# Designing a minibinder against myocilin

Target, myocilin: MRDPKAAYPYTQETTWRIDTVGTDVRQVFEYDLISQFLRGYPSKVHVLPRPLESTGAVVYQGSLYFQGEESRTVIRYELRTETLKAEKEIPGAGYHGQFPYSWGGYTDIDLAVDETGLWVIYSTEAAKGAIVLSKLNPENLELEQTWETNIRKQSVANAFIICSTLYTISSYSLPDATVNFAYDTGTGSSKALTVPFKNRYKYSSMIDYNPLEKKLFAWDNFNMVTYDIKLSQM

Starting minibinder: SSSPRLEVTPKPSHPMWTKEEIERLARRVAAEVDALFEAGNTEAQVIRKVFDENRSGPNVDPYLEDAIKAWQARARQ

Backbone model:
Amino acid sequence: MRDPKAAYPYTQETTWRIDTVGTDVRQVFEYDLISQFLRGYPSKVHVLPRPLESTGAVVYQGSLYFQGEESRTVIRYELRTETLKAEKEIPGAGYHGQFPYSWGGYTDIDLAVDETGLWVIYSTEAAKGAIVLSKLNPENLELEQTWETNIRKQSVANAFIICSTLYTISSYSLPDATVNFAYDTGTGSSKALTVPFKNRYKYSSMIDYNPLEKKLFAWDNFNMVTYDIKLSQM
Amino acid sequence: SSSPRLEVTPKPSHPMWTKEEIERLARRVAAEVDALFEAGNTEAQVIRKVFDENRSGPNVDPYLEDAIKAWQARARQ
Repeated sequence: MRDPKAAYPYTQETTWRIDTVGTDVRQVFEYDLISQFLRGYPSKVHVLPRPLESTGAVVYQGSLYFQGEESRTVIRYELRTETLKAEKEIPGAGYHGQFPYSWGGYTDIDLAVDETGLWVIYSTEAAKGAIVLSKLNPENLELEQTWETNIRKQSVANAFIICSTLYTISSYSLPDATVNFAYDTGTGSSKALTVPFKNRYKYSSMIDYNPLEKKLFAWDNFNMVTYDIKLSQM
Repeated sequence: SSSPRLEVTPKPSHPMWTKEEIERLARRVAAEVDALFEAGNTEAQVIRKVFDENRSGPNVDPYLEDAIKAWQARARQ
């Protein structure tokens, strides 16, 4: 993952990796250069004071935002100082496999970054498994606004946010999948889409949007896969 | 319906694990599956316990299915 708002001491090429295999996941690998990242030679290793849950973490404005293990708590960890700066329980959010994506696992709380800032993608019992979006204050993690969609989280493989619109992916494993729904937070309406999306290695578990680079980054069956994003006016 | 406004174009990928790392994971999953079946767990219990131990384990899922099939084939002999 990369920081779209990187500032000193980090650059736009600075990359972080978390291997979310097993329990008590606490290591965050930091790479100054893409060549170090591809060779597995970290510049620094952070040890988180709280264990991390699953694949939903993001880096934004020099902080790692992640779900705490077996909780509905989002935590802000400032990378430069290696300190926890904020934490917030997401009201009613499922965790530990209650409302996963269709691939299963424990990404009940999926953090996202778009052109407007930091978001959380989740669901609740009250929403009956529908995707709920909240815009987060990146400093203190307060929920600034919340939208309940009509898109069932367990029926989609993953999601990302571009320009305040939620997009979902139809399959994590089909080589020829689609971006199959969009939910516009400005209008509160959704629509079905058939935008092609390729799962090259047939097991896509993580997808993040970087609004500066206009790219999606995915972890697809032990491969880092990137996608160029284009929005056209039609 | 008009054409979608969003286009997603895949780019060249980068392998993130070595062949040895992937093979080590596959062997660990197979050994764990074998141990859980030998302890008397059902297939559903094996699947759940392996997922619980690997939390975000989409990287485990292809090897879990293979390991279960391999054990079942041996059990028929």

All structures and binding outcomes here are computed predictions, with no affinity measurements behind them.

## Round 1

Problem: Alanine goes in place of binder Val8, which rests against target Phe197, Tyr227 and Ile229, and glutamate in place of Arg28, which grazes target Val21. Is this variant predicted to bind worse than the starting design, the initial reference?

Solution: Yes, it is worse, and the reference stands. No reliable pose emerges, so contacts cannot explain the result, though alanine offers less nonpolar surface than valine.

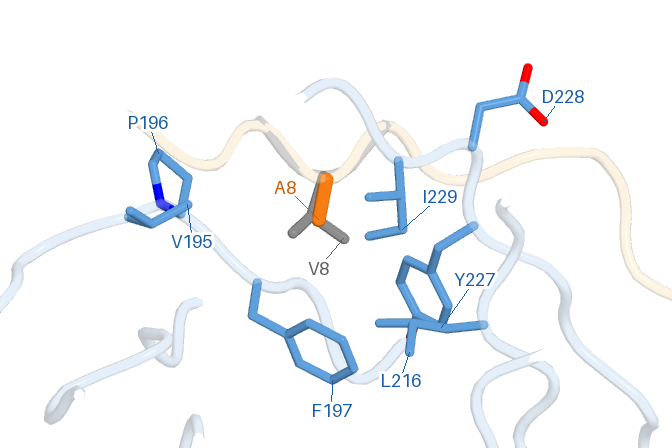
Alanine in place of binder Val8 near target Phe197, Tyr227 and Ile229, with the old side chain gray, the new one orange and target residues blue. These views use one predicted model apiece and draw its polar contacts as dashes; the discussion ignores those that don't recur across predictions.

## Round 2

Problem: Glutamine goes in place of binder Arg5 and leucine in place of Thr9, strand residues that form backbone hydrogen bonds with target Ser232 and Asp228, respectively. Would you keep this variant or drop it?

Solution: Either way; predicted binding hardly shifts, so the reference stays. Both bonds survive, and added contacts include Gln5 against target Met234. Backbone pairing probably depends little on these side chains.

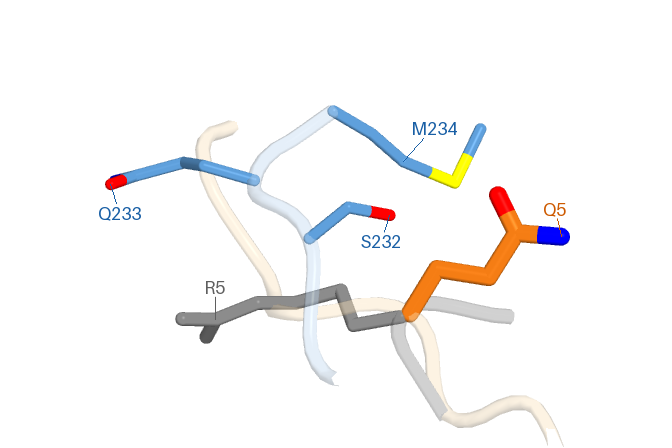
Glutamine in place of binder Arg5, beside target Ser232, Gln233 and Met234.

## Round 3

Problem: Phenylalanine goes in place of binder Leu6, a strand residue nestled among target Tyr167, Val179, Ile229 and Leu231. Leucine replaces loop residue Ser56, which touches target Thr20 and Ser54. Is the prediction better, worse or a tie?

Solution: Worse, and both edits are dropped. The modelled complex is too uncertain to show contacts. Either larger side chain might crowd its site.

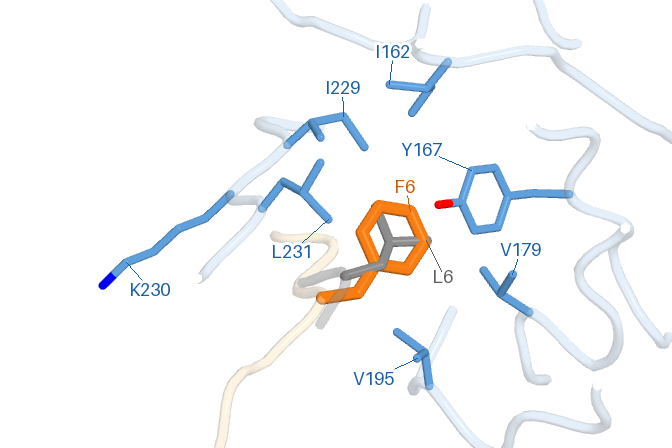
Phenylalanine in place of binder Leu6, among target Tyr167, Val179, Ile229 and Leu231.

## Round 4

Problem: Glycine goes in place of binder Arg55, a loop residue that touches target Thr23 and Tyr106 and forms salt bridges with target Glu69 and Glu70. Valine replaces Tyr63, which meets target Phe222 from the third helix. Is predicted binding gained or reduced?

Solution: Gained, and this becomes the reference. Gly55 gives up the salt bridges, while Val63 still meets Phe222. Binder Asn54 gains a backbone hydrogen bond with target Gly22, and binder Ser56 and Asp61 reach target Tyr106 and Trp103, respectively. Glycine may let the loop settle closer, but neither edit is tested alone.

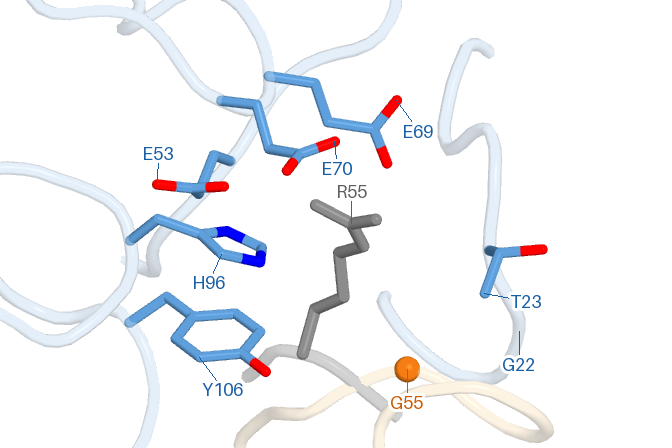
Glycine in place of binder Arg55, near target Gly22, Thr23, Glu69, Glu70 and Tyr106.

## Round 5

Problem: Phenylalanine goes in place of binder Leu25, in the first helix, and serine in place of Val63. Both old residues lean on target Phe222. Is the variant predicted to be a stronger or weaker binder?

Solution: Much weaker, so the reference holds. Both new residues only skim Phe222. The pair probably spoils the nonpolar fit around that ring, since serine is small and polar and phenylalanine is shaped differently from leucine.

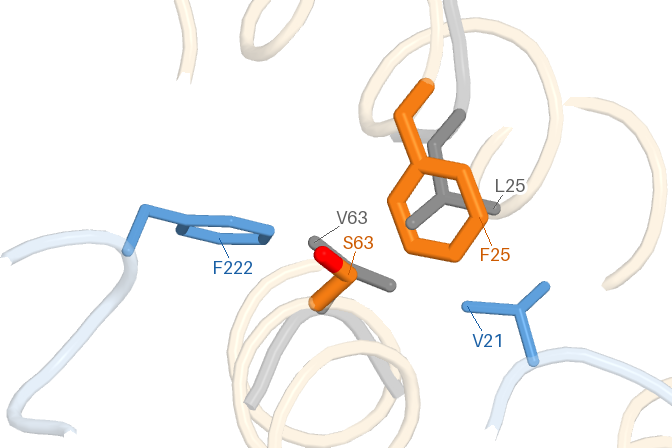
Phenylalanine and serine in place of binder Leu25 and Val63, with target Val21 and Phe222.

## Round 6

Problem: Aspartate goes in place of binder Glu7, which lies against target Lys230. Arginine replaces Lys11, which runs along target Thr226 and Tyr227 and forms a salt bridge with target Asp228. Which is predicted to bind more strongly, variant or reference?

Solution: Neither; they look equivalent, and the reference remains. Packing against Lys230 and Tyr227 falls away at these positions, but their backbone hydrogen bonds and the salt bridge persist, which likely explains the tolerance.

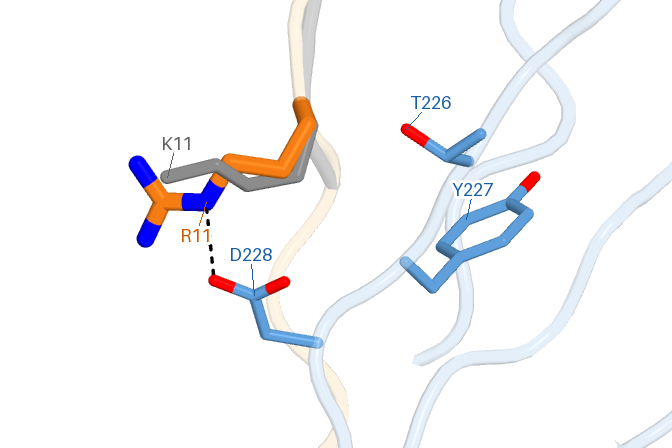
Arginine in place of binder Lys11, beside target Thr226, Tyr227 and Asp228.

## Round 7

Problem: In the third helix, alanine goes in place of binder Asp61, which touches target Trp103 and Tyr203, and lysine in place of Pro62, which also touches Tyr203. Is this variant predicted to bind worse than the reference?

Solution: No, it is better, and both edits carry forward. Ala61 keeps both contacts and hydrogen-bonds to Tyr203 through its backbone, while Lys62 spans target Tyr203, Asn221 and Phe222. Binder Leu25 and Pro58 also gain contacts. Removing a carboxylate beside aromatic rings may help, as may lysine's longer reach.

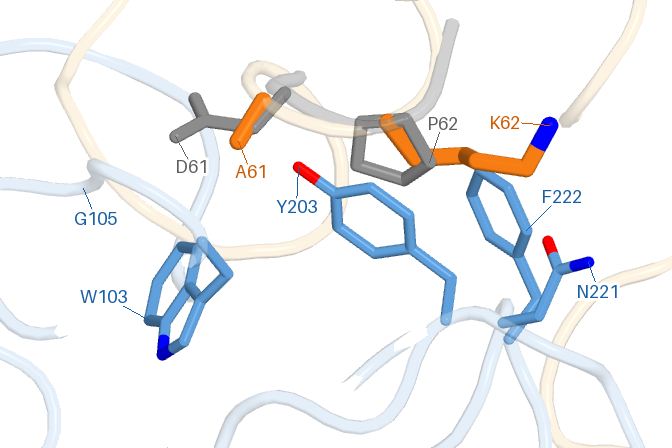
Alanine and lysine in place of binder Asp61 and Pro62, with target Trp103, Tyr203, Asn221 and Phe222.

## Round 8

Problem: Methionine goes in place of binder Ser3, which brushes target Lys191 and Met234, and tyrosine in place of Pro15, which grazes target Phe222 and Asn223 at the strand's end. Would you keep this variant or drop it?

Solution: Drop it; predicted binding suffers. Met3 now meets target Ala182, Asp184 and Lys191, and Tyr15 rests on Asn223, so the contacts do not explain the loss. Proline's rigidity may have helped position the following loop.

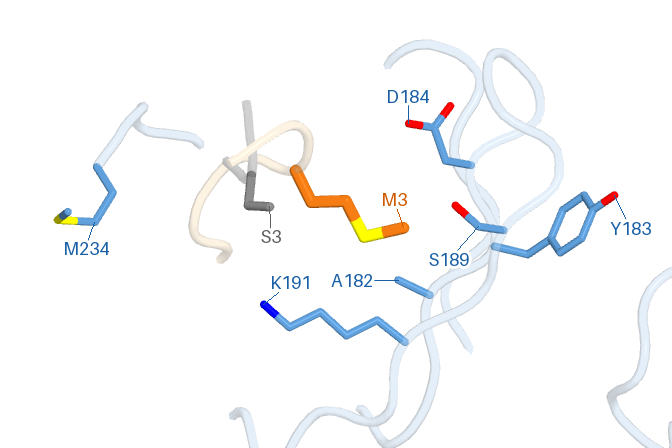
Methionine in place of binder Ser3, near target Ala182, Asp184 and Lys191.

## Round 9

Problem: Alanine again goes in place of binder Val8, against target Phe197, Tyr227 and Ile229. Glutamate replaces Arg48, which hydrogen-bonds from the second helix to the backbone of target His96. Is the prediction better, worse or a tie?

Solution: Worse, leaving the reference unchanged. Ala8 reaches only Tyr227, and Glu48 loses the hydrogen bond. Underfilling the nonpolar patch would fit round 1 too, although both rounds also swap an arginine for glutamate.

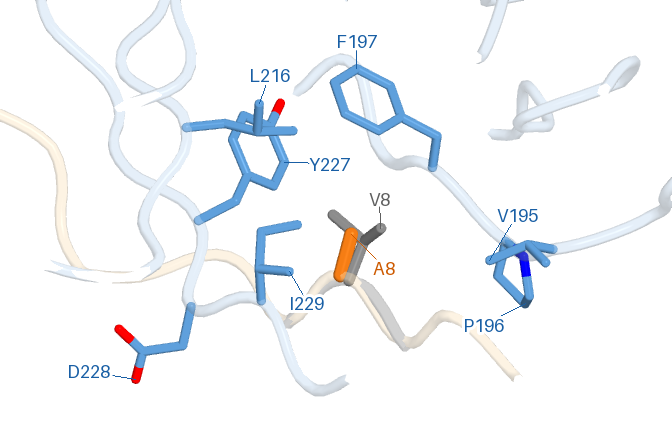
Alanine in place of binder Val8, facing target Phe197, Tyr227 and Ile229.

## Round 10

Problem: Tyrosine goes in place of binder Trp17, a loop residue against target Val21, Trp219 and Phe222. Methionine replaces Asn54, whose backbone bonds to target Gly22. Is predicted binding gained or reduced?

Solution: Neither; it is about unchanged, and the reference stays. Tyr17 loses Val21 but keeps both aromatic partners, and Met54 retains the backbone bond. A smaller ring seems sufficient at position 17.

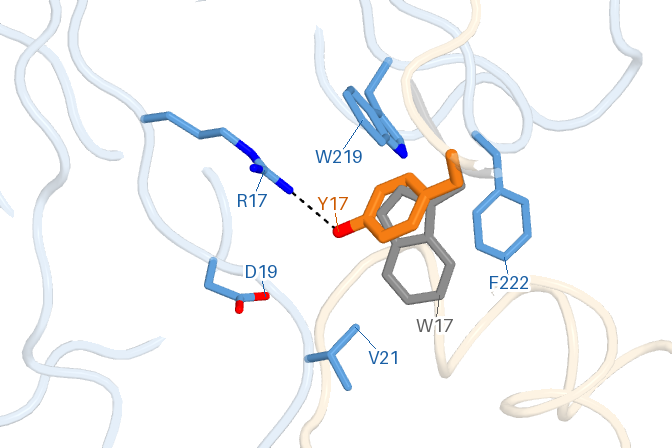
Tyrosine in place of binder Trp17, near target Val21, Trp219 and Phe222.

## Round 11

Problem: Isoleucine goes in place of binder Thr9, whose backbone pairs with target Asp228, and phenylalanine in place of Ile22, which meets target Phe222 from the first helix. Is the variant predicted to be stronger or weaker?

Solution: Far weaker, and it is discarded. Ile9 keeps the pairing and touches target Lys230, and binder Phe22 still meets Phe222. However, binder Glu7 loses its packing against Lys230, and binder Trp17 loses target Trp219. Since position 9 tolerates leucine in round 2, crowding by Phe22 is the likelier cause, though it is not isolated.

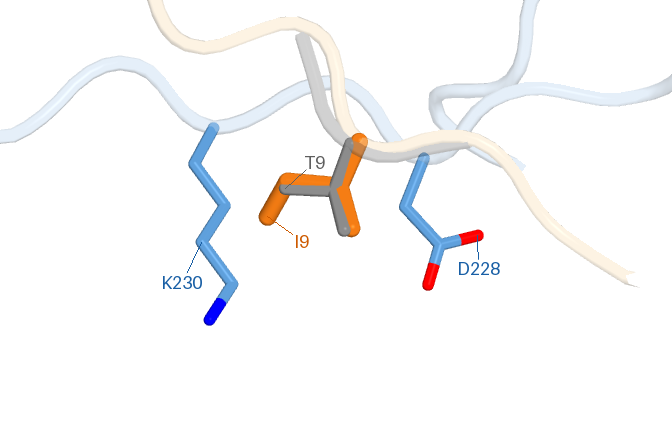
Isoleucine in place of binder Thr9, beside target Asp228 and Lys230.

## Round 12

Problem: Valine goes in place of binder Arg5, which pairs with target Ser232 and touches target Met234. Arginine replaces binder Glu53, a second-helix residue just within reach of target Thr23. Which is predicted to bind more strongly, variant or reference?

Solution: Neither; they are about level, so the reference continues. Val5 keeps both interactions and Arg53 stays peripheral, suggesting that neither original side chain is essential.

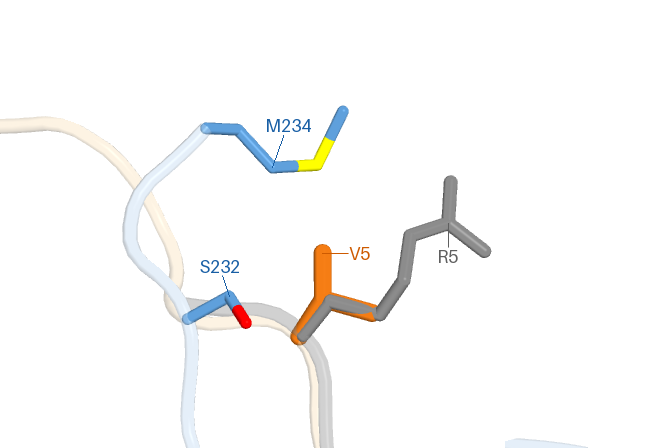
Valine in place of binder Arg5, with target Ser232 and Met234.

## Round 13

Problem: Lysine goes in place of binder Ser3, lightly touching target Lys191 and Met234, and glutamate in place of Pro12, a strand residue grazing target Thr226. Is this variant predicted to bind worse than the reference?

Solution: No, it is better and becomes the reference. Lys3 makes only glancing contacts, and binder Lys11 loses some packing, but Glu12 forms backbone hydrogen bonds with Thr226. Proline lacks an amide hydrogen, so replacing it plausibly improves strand pairing, though Lys3 may also contribute.

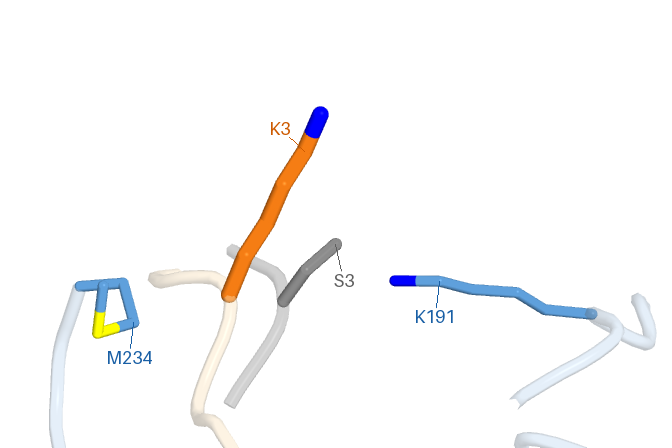
Lysine in place of binder Ser3, with target Lys191 and Met234.

## Round 14

Problem: Glycine goes in place of binder Pro4, which rests on target Leu231. Serine replaces Pro58, a third-helix residue among target Thr20, Thr55, Trp103, Ser205 and Trp219. Would you keep this variant or drop it?

Solution: Either way; computed binding barely moves, and the reference is retained. Gly4 only brushes the target, while Ser58 hydrogen-bonds to Ser205, perhaps offsetting the lost packing.

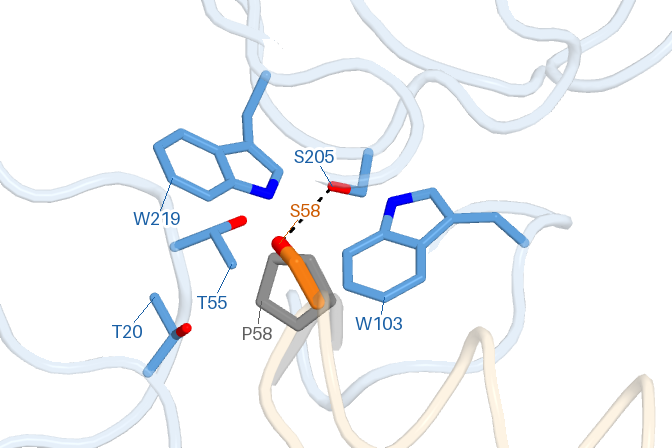
Serine in place of binder Pro58, among target Thr20, Thr55, Trp103, Ser205 and Trp219.

## Round 15

Problem: Aspartate goes in place of both binder Pro4 and Glu7, which lie against target Leu231 and Lys230, respectively. Is the prediction better, worse or a tie?

Solution: A tie, so neither edit is kept. Both packing contacts fade, but Asp7 preserves the backbone bond to Lys230, as in round 6. That pairing probably matters more than either side chain.

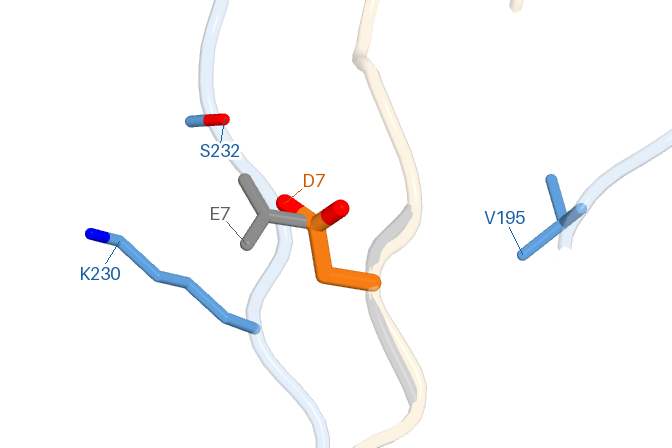
Aspartate in place of binder Glu7, near target Val195, Lys230 and Ser232.

## What the target wants

The best design combines the edits of rounds 4, 7 and 13 and is predicted to bind far better than the start.

Its sequence: SSKPRLEVTPKESHPMWTKEEIERLARRVAAEVDALFEAGNTEAQVIRKVFDENGSGPNVAKVLEDAIKAWQARARQ

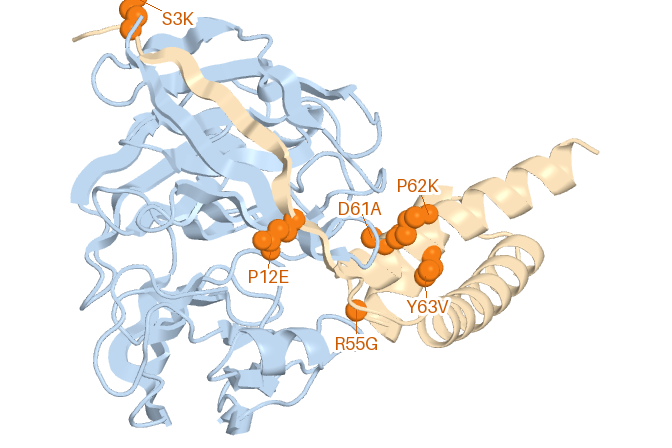
The final complex, with myocilin pale blue, the binder pale orange and side chains that differ from the start as orange spheres.

The predictions favor a binder strand paired with the target's backbone from Met224 to Ser232. Binder Leu6 and Val8 supply medium-sized nonpolar side chains, position 11 offers a positive charge to target Asp228, and position 12 seems best with a backbone hydrogen-bond donor. Positions 4, 5 and 7 accept the substitutions tried.

Around target Trp219 and Phe222, they favor an aromatic residue at binder position 17 and aliphatic ones at 22, 25 and 63. Nearby, binder Gly55 is favored together with Val63, and Ala61 together with Lys62 against target Tyr203.

Because all edits come in pairs, the cautions are inferences: avoid phenylalanine at binder positions 6, 22 and 25, alanine at 8, glutamate at 48 and serine at 63. Extra contacts at the rim, such as those of binder Met3 and Tyr15, do not ensure stronger predicted binding.